Biochemist: The target is a Complex 1 LYR protein domain-containing protein from Percomorphaceae, and the binder is an antibody Fv, numbered sequentially along each chain.

Target: MASPLRGEVIRLYKNLLYLGREYPQGSAYFRERLKSAFMKHKDVTDPEKIKKLVARGNFVIKELEALYFLRKYRAIKKRYYEPEK

Starting design: VH: DVQLQESGPSLVKPSQTLSLTCSVTGDSIDNDSWSWIRKFPGNRLEYMGYVLNFGITYYNPSLKSRISITRDTSKNQYYLDLNSVTTEDTATYYCANLRLNYWGQGTLVTVSA VL: DIVLTQSPATLSVTPGNSVSLSCRASQSVDDSLHWYQQKSHESPRLLIKYASELESGIPSRFRGRGRGTRFRLSINSVETEDFGMYFCQQDDRGRFTFGGGTKLEIK

Predicted starting complex, target first:
Amino acid sequence: MASPLRGEVIRLYKNLLYLGREYPQGSAYFRERLKSAFMKHKDVTDPEKIKKLVARGNFVIKELEALYFLRKYRAIKKRYYEPEK
Amino acid sequence: DVQLQESGPSLVKPSQTLSLTCSVTGDSIDNDSWSWIRKFPGNRLEYMGYVLNFGITYYNPSLKSRISITRDTSKNQYYLDLNSVTTEDTATYYCANLRLNYWGQGTLVTVSA
Amino acid sequence: DIVLTQSPATLSVTPGNSVSLSCRASQSVDDSLHWYQQKSHESPRLLIKYASELESGIPSRFRGRGRGTRFRLSINSVETEDFGMYFCQQDDRGRFTFGGGTKLEIK
Repeated sequence: MASPLRGEVIRLYKNLLYLGREYPQGSAYFRERLKSAFMKHKDVTDPEKIKKLVARGNFVIKELEALYFLRKYRAIKKRYYEPEK
Repeated sequence: DVQLQESGPSLVKPSQTLSLTCSVTGDSIDNDSWSWIRKFPGNRLEYMGYVLNFGITYYNPSLKSRISITRDTSKNQYYLDLNSVTTEDTATYYCANLRLNYWGQGTLVTVSA
Repeated sequence: DIVLTQSPATLSVTPGNSVSLSCRASQSVDDSLHWYQQKSHESPRLLIKYASELESGIPSRFRGRGRGTRFRLSINSVETEDFGMYFCQQDDRGRFTFGGGTKLEIK
């Protein structure tokens, strides 16, 4: 991988591992699937293909956050920060 | 505009595998995550499972190891396989995105001898 | 797993009157509760997301309320197009379940 994109890929992998700890099908399952997905694409060197793969991984982060992290944020936001109608 | 369309057989024999395809148009399947839902006779809905990007799945525990959801970016499709069907699997099957705000029209699958 | 219990199973109403549909969760789902309408021969349609947020394109006569384990969907001045099935659905922690549904029918 190109040097700047390698850092992004590593950060993506670490963020996904962190979010996968509470995955509904279990953290061991998520880690195995994540490792498999990264190994499947380990030989991709085209920077544009790598950028697309990183974008897909970042989308998974957003979906996981929406499924279980942002519900806490939405509750706090409604209670303390957003005015009621 | 995202559109989803289910396709596959309308009749499946018991013990066989039910295989359905969802064709997605209007956006790439890489830009969302994708669900299968079914409606039984008597109007009961059951959430079956989803597939995230990179093939990471969640399956309803009631379907245990009978279910498989897969995807193919090159065809812009995702798939349902349900193994070892019985007459209790007769239902209308829907594809939808993860948040269930885009739905296909549904396809009735009858399981009968 | 989280069980969603909808009541009543069937609700008969004269158009123009208002109704309220109930959904109870077996444990807290915070605000991760959504409402769907399904008319005969149609796919489900999202009405309300996150307990109280009206989906784009849904008439303002629909209103959702609740948090935790108790939720209601209200329809002010029911119209003939509103008859059909109504489902609640939760996705707390990425585990999706549906309620058993309420049939709204003409009285």

How does it sit?

Structural biologist: Every structure and outcome here is computed, with no binding measured. Heavy CDR-H2 lies across target Tyr23, Pro24, Phe30, Ala37 and Arg56. Light CDR-L3 meets target Pro24 and Leu67, while light Asp31 and Asp92 form salt bridges with target Arg74 and Arg71.

Biochemist: How does heavy D32E+G55D alter the interaction?

Structural biologist: It is predicted to enhance it, making this the incumbent. In CDR-H1, heavy Asp32 sits near target Glu63, whereas glutamate only grazes target Phe59, perhaps easing repulsion. In CDR-H2, heavy Asp55, like the glycine, just brushes target Tyr29 and Arg33.

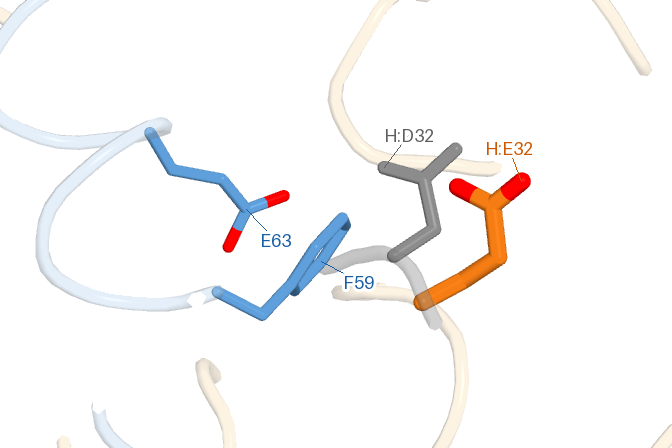
Heavy D32E near target Phe59 and Glu63, with the old side chain gray, the new orange and target residues blue. Here and below, any dashes link polar atoms that lie close in one sampled model; the text counts only contacts that most of the models share.

Biochemist: Does heavy L98D + light S32A bind less well than the incumbent?

Structural biologist: Yes, less well in the prediction, with no dependable pose. Heavy Leu98, in CDR-H3, rests against target Glu63, which could repel an aspartate. Light Ser32 only skims target Arg71.

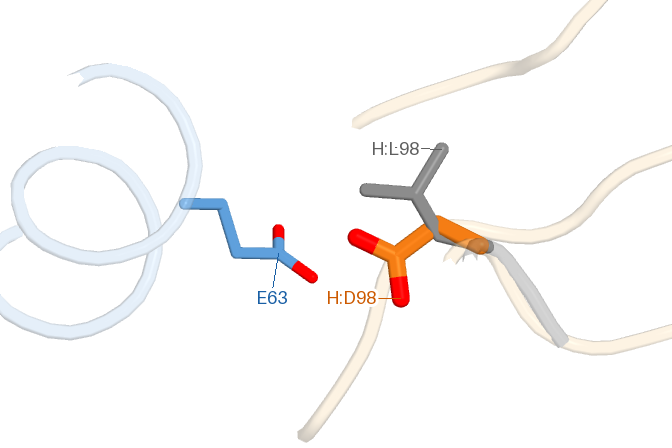
Heavy L98D, overlaid on the incumbent's pose, with target Glu63.

Biochemist: Would heavy D55N+Y58V make the binder better?

Structural biologist: Probably not; it looks far worse and cannot be placed reliably. Heavy Asp55 makes little contact, but heavy Tyr58 lies against target Pro24, and valine may be too short to replace that ring.

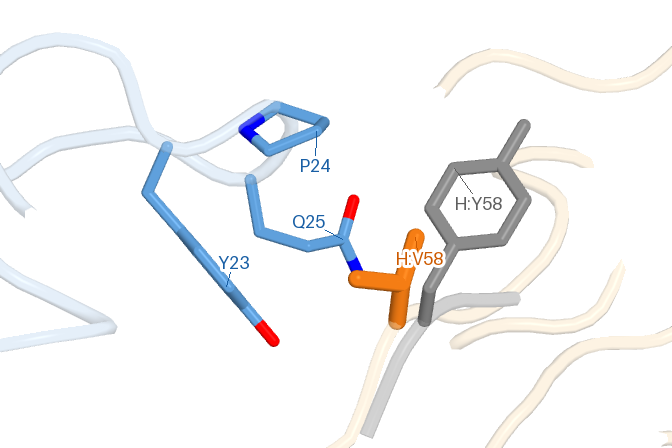
Heavy Y58V with target Tyr23, Pro24 and Gln25.

Biochemist: What consequence does heavy Y58N + light R93A have?

Structural biologist: Predicted binding weakens, and the pose is uncertain. Alanine removes light Arg93's like charge near target Arg71, but any relief may be outweighed by again losing the ring against target Pro24.

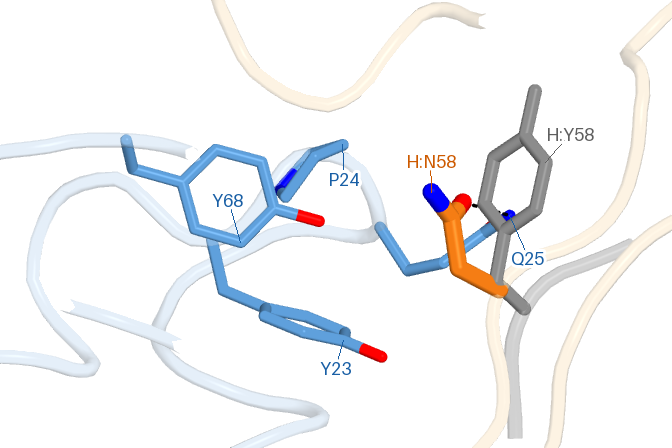
Heavy Y58N with target Tyr23, Pro24, Gln25 and Tyr68.

Biochemist: Would ordering heavy S33G+D55P give me a better binder?

Structural biologist: No, a worse one is predicted, without a settled pose. Glycine lacks the hydroxyl that bonds heavy Ser33 to target Glu63, and proline might strain CDR-H2.

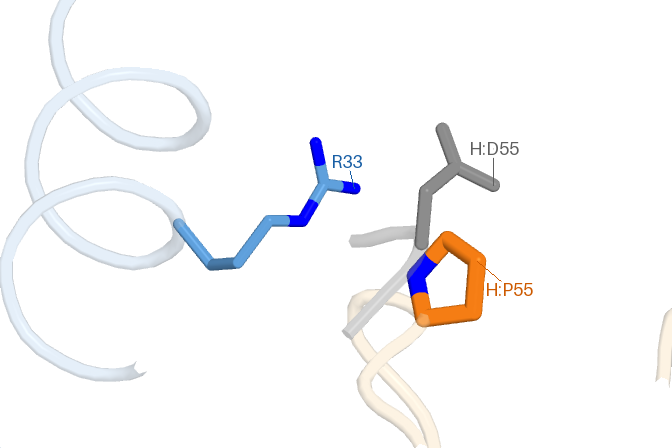
Heavy D55P with target Arg33.

Biochemist: How does heavy Y50L+R99K change the interaction?

Structural biologist: The modelled interaction is diminished, with no trustworthy placement. Heavy Tyr50 only brushes target Tyr23, Pro24 and Leu67, and heavy Arg99 skims target Glu63, Ala66 and Leu67. Such faint contacts don't explain the loss.

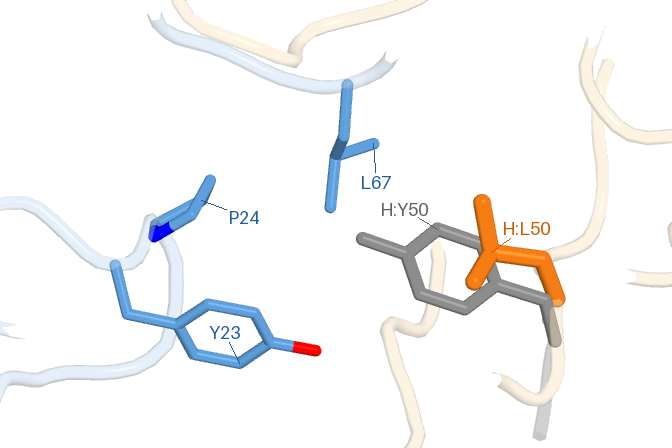
Heavy Y50L with target Tyr23, Pro24 and Leu67.

Biochemist: Does heavy N31Y + light R95L bind less well?

Structural biologist: Yes, far less well by prediction, and the pose is unresolved. Light Arg95 lies against target Pro24 and donates a hydrogen bond to its backbone, which leucine's side chain cannot. Heavy Asn31 merely grazes target Phe59.

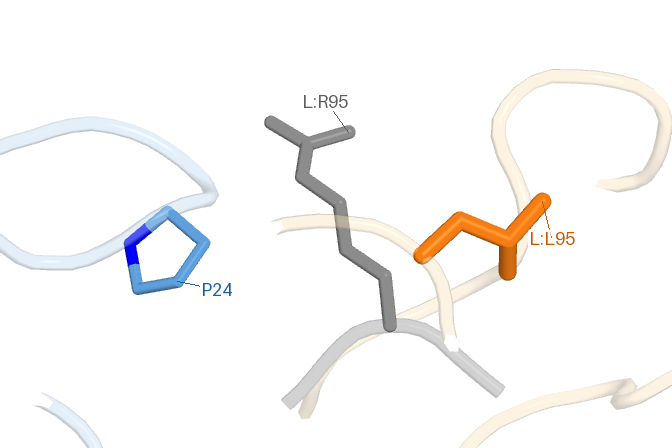
Light R95L with target Pro24.

Biochemist: Would heavy S33K+Y59D improve the binder?

Structural biologist: Probably not; it looks much worse, with no clear pose. Lysine could complement target Glu63 but may not fit where heavy Ser33 bonds to it. Heavy Tyr59 makes a backbone hydrogen bond to target Gln25, which aspartate could in principle keep.

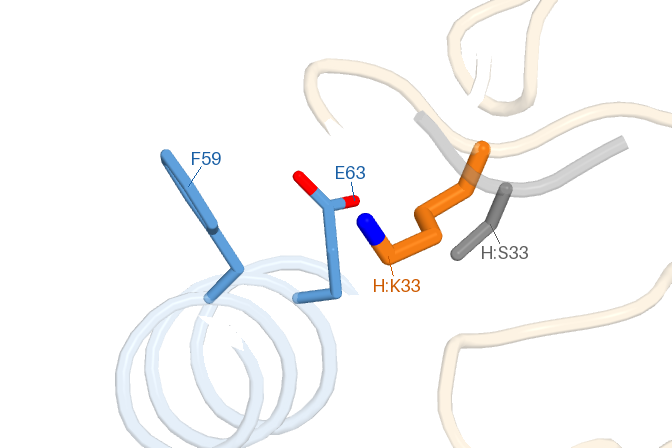
Heavy S33K with target Phe59 and Glu63.

Biochemist: What does heavy F54G + light V29N do to binding?

Structural biologist: Binding is predicted to become much weaker, and placement is unreliable. Heavy Phe54 nestles among target Ala37, His41, Leu53, Arg56 and Gly57, a patch glycine would presumably leave empty. Light Val29 has no lasting target contact.

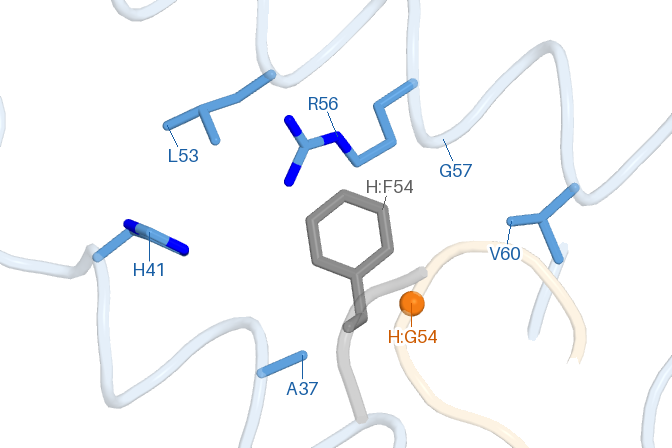
Heavy F54G with target Ala37, His41, Leu53, Arg56 and Gly57.

Biochemist: Would ordering light D31L+D92Y give me a better binder?

Structural biologist: Yes, a far better one is predicted, and it becomes the incumbent. The salt bridges to target Arg74 and Arg71 go. Light Leu31 now presses against target Phe69, as do light Asp30 and Tyr50, while light Tyr92 grazes target Leu67. Light Arg93 gains a salt bridge to target Glu22. Covering an aromatic ring may be worth more than ion pairs, which compete with water.

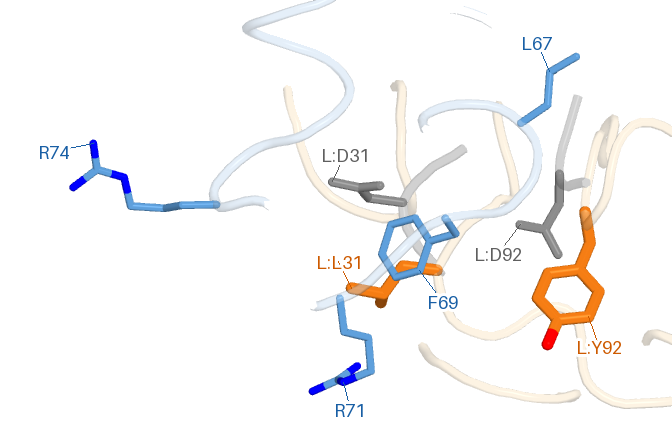
Light D31L+D92Y with target Leu67, Phe69, Arg71 and Arg74.

Biochemist: How does heavy N53Y + light R93I alter the interaction?

Structural biologist: It is greatly diminished in the model. Heavy Tyr53 still touches target Arg56 but loses asparagine's hydrogen bond, and heavy Phe54 loses contact with that arginine, though heavy Asp30 and Asn31 gain hydrogen bonds to it. Light Ile93 keeps the backbone bond to target Leu67 and meets target Tyr68, but cannot pair with target Glu22. Either polar loss could matter.

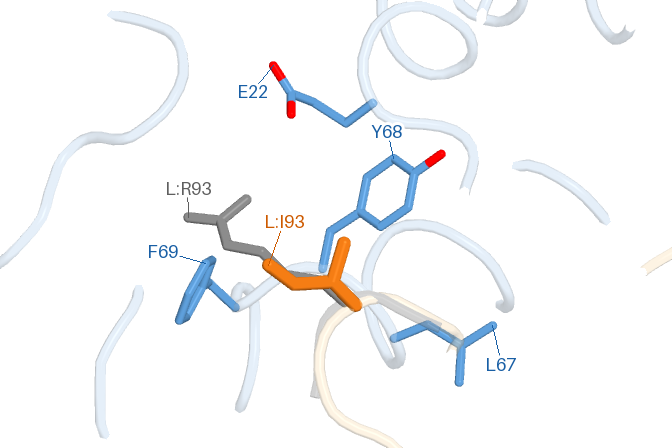
Light R93I with target Glu22, Leu67, Tyr68 and Phe69.

Biochemist: Does heavy T57S + light D30S bind less well than the incumbent?

Structural biologist: No, it is predicted to bind better, and takes over as incumbent. Heavy Ser57 keeps the backbone bonds to target Tyr23 and Tyr29 but drops threonine's side-chain bond to the latter. Light Ser30 only brushes target Phe69. Removing a charge beside that ring might help, but the contacts don't explain the gain.

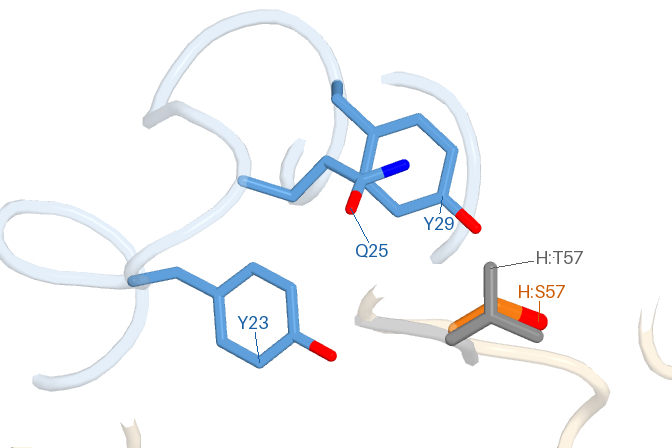
Heavy T57S with target Tyr23, Gln25 and Tyr29.

Biochemist: Would heavy S33D+D55N make the binder better?

Structural biologist: Probably not; it looks worse. Heavy Asp33 meets target Phe59 but replaces a hydrogen bond to target Glu63 with likely repulsion, even as heavy Arg99 gains a salt bridge there. Heavy Asn55 retains the backbone bond to target Arg33 that the incumbent's aspartate now makes.

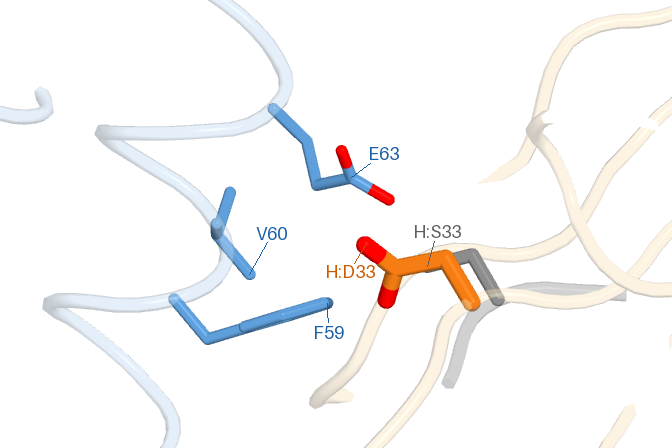
Heavy S33D with target Phe59, Val60 and Glu63.

Biochemist: What consequence does heavy D30E + light Y92D have?

Structural biologist: Computed binding weakens. Heavy Glu30 keeps the salt bridge to target Arg56 but not the close packing. The incumbent's light Tyr92 lies against target Phe69, which aspartate only skims, and light Arg93 loses target Glu22. A looser fit at either site could be responsible.

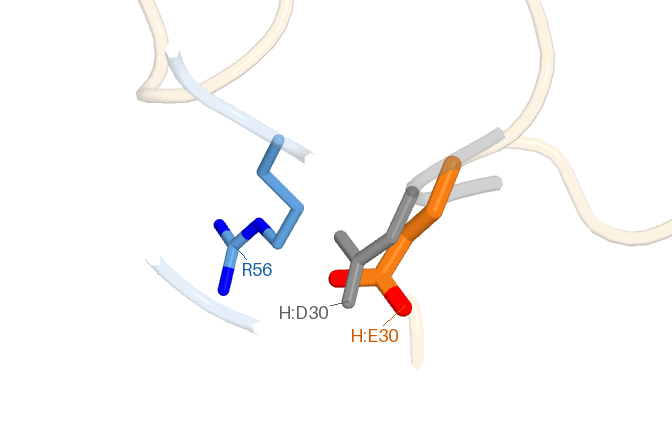
Heavy D30E with target Arg56.

Biochemist: Would ordering heavy N53Y+F54E give me a better binder?

Structural biologist: No, a far worse one is expected. Heavy Tyr53 spreads over target Arg56, Gly57 and Val60, again without the hydrogen bond. Heavy Glu54 keeps target Ala37 and bonds to target Lys40 and His41, but leaves target Arg56 and Gly57. Heavy Asp30 also loses its salt bridge. The new contacts apparently cannot replace the old grip around target Arg56.

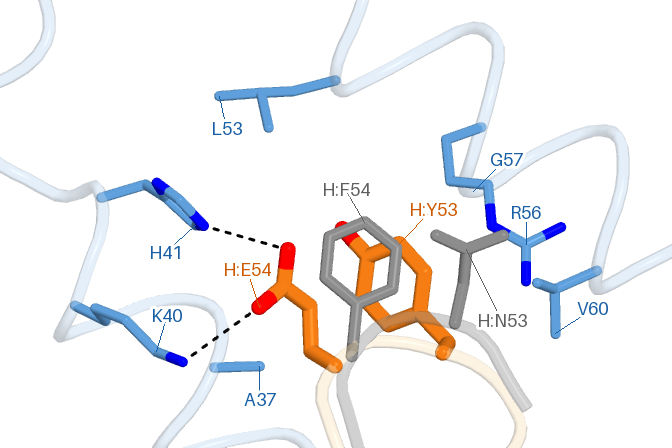
Heavy N53Y+F54E with target Ala37, Lys40, His41, Arg56, Gly57 and Val60.

Biochemist: How does heavy D30E+I56L affect the interaction?

Structural biologist: The prediction is a diminished interaction. Heavy Glu30 again pairs with target Arg56 without packing against it. Heavy Leu56 keeps target Phe30 but trades target Tyr23 for Arg33, so isoleucine's branching may suit the two rings better.

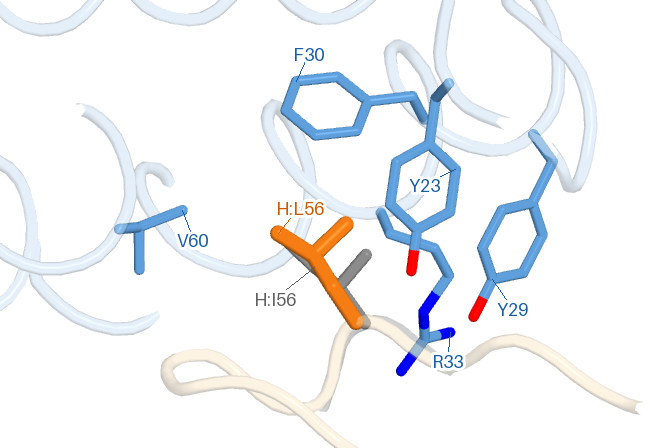
Heavy I56L with target Tyr23, Phe30 and Arg33.

Biochemist: Does heavy D55G + light R95L bind less well?

Structural biologist: Yes, far less well in the model. Heavy Gly55 loses the backbone bond to target Arg33, and heavy Asn53 rearranges its bonds to target Arg56. Light Leu95 still touches target Pro24 but forms no hydrogen bond. Both variants carrying R95L fall sharply, suggesting that bond matters.

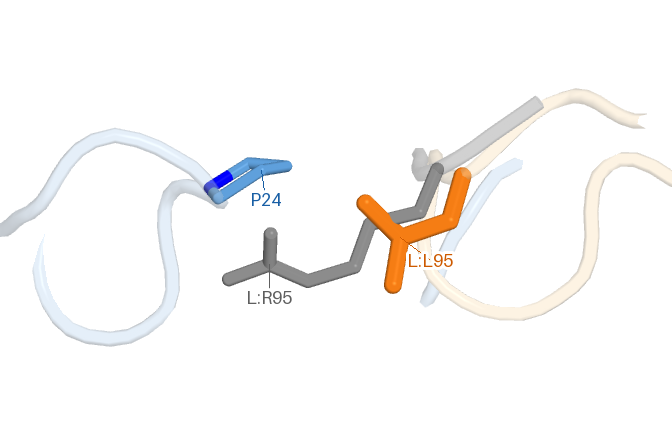
Light R95L with target Pro24.

Biochemist: Which design comes out best overall?

Structural biologist: The one carrying heavy D32E+G55D+T57S and light D30S+D31L+D92Y. It is predicted to bind far better than the start, with moderate confidence in the interface.

Final design: VH: DVQLQESGPSLVKPSQTLSLTCSVTGDSIDNESWSWIRKFPGNRLEYMGYVLNFDISYYNPSLKSRISITRDTSKNQYYLDLNSVTTEDTATYYCANLRLNYWGQGTLVTVSA VL: DIVLTQSPATLSVTPGNSVSLSCRASQSVSLSLHWYQQKSHESPRLLIKYASELESGIPSRFRGRGRGTRFRLSINSVETEDFGMYFCQQDYRGRFTFGGGTKLEIK

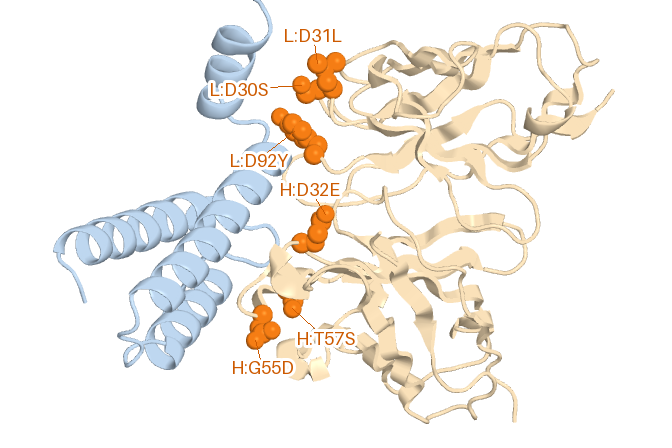
The whole final complex, with the target pale blue, the binder pale orange and side chains that differ from the start as orange spheres.

Biochemist: What does this target want from a binder?

Structural biologist: The mutations come in pairs, so individual roles are inferred. The predictions favor hydrophobic cover for target Phe69 from light Leu31 and Tyr92. Around target Arg56 they favor a short acid at heavy 30, a hydrogen-bonding amide at heavy 53 and an aromatic ring at heavy 54. Heavy Ile56 suits target Tyr23 and Phe30, while heavy 57 can be a small serine bonding through its backbone. Target Pro24 favors a ring at heavy 58 and arginine at light 95, target Glu22 an arginine at light 93, and target Glu63 a small hydroxyl at heavy 33.

They disfavor aspartates crowding target Glu63 or Phe69, tyrosine at heavy 53, stripping the rings from heavy 54 and 58, and replacing either CDR-L3 arginine with a nonpolar side chain.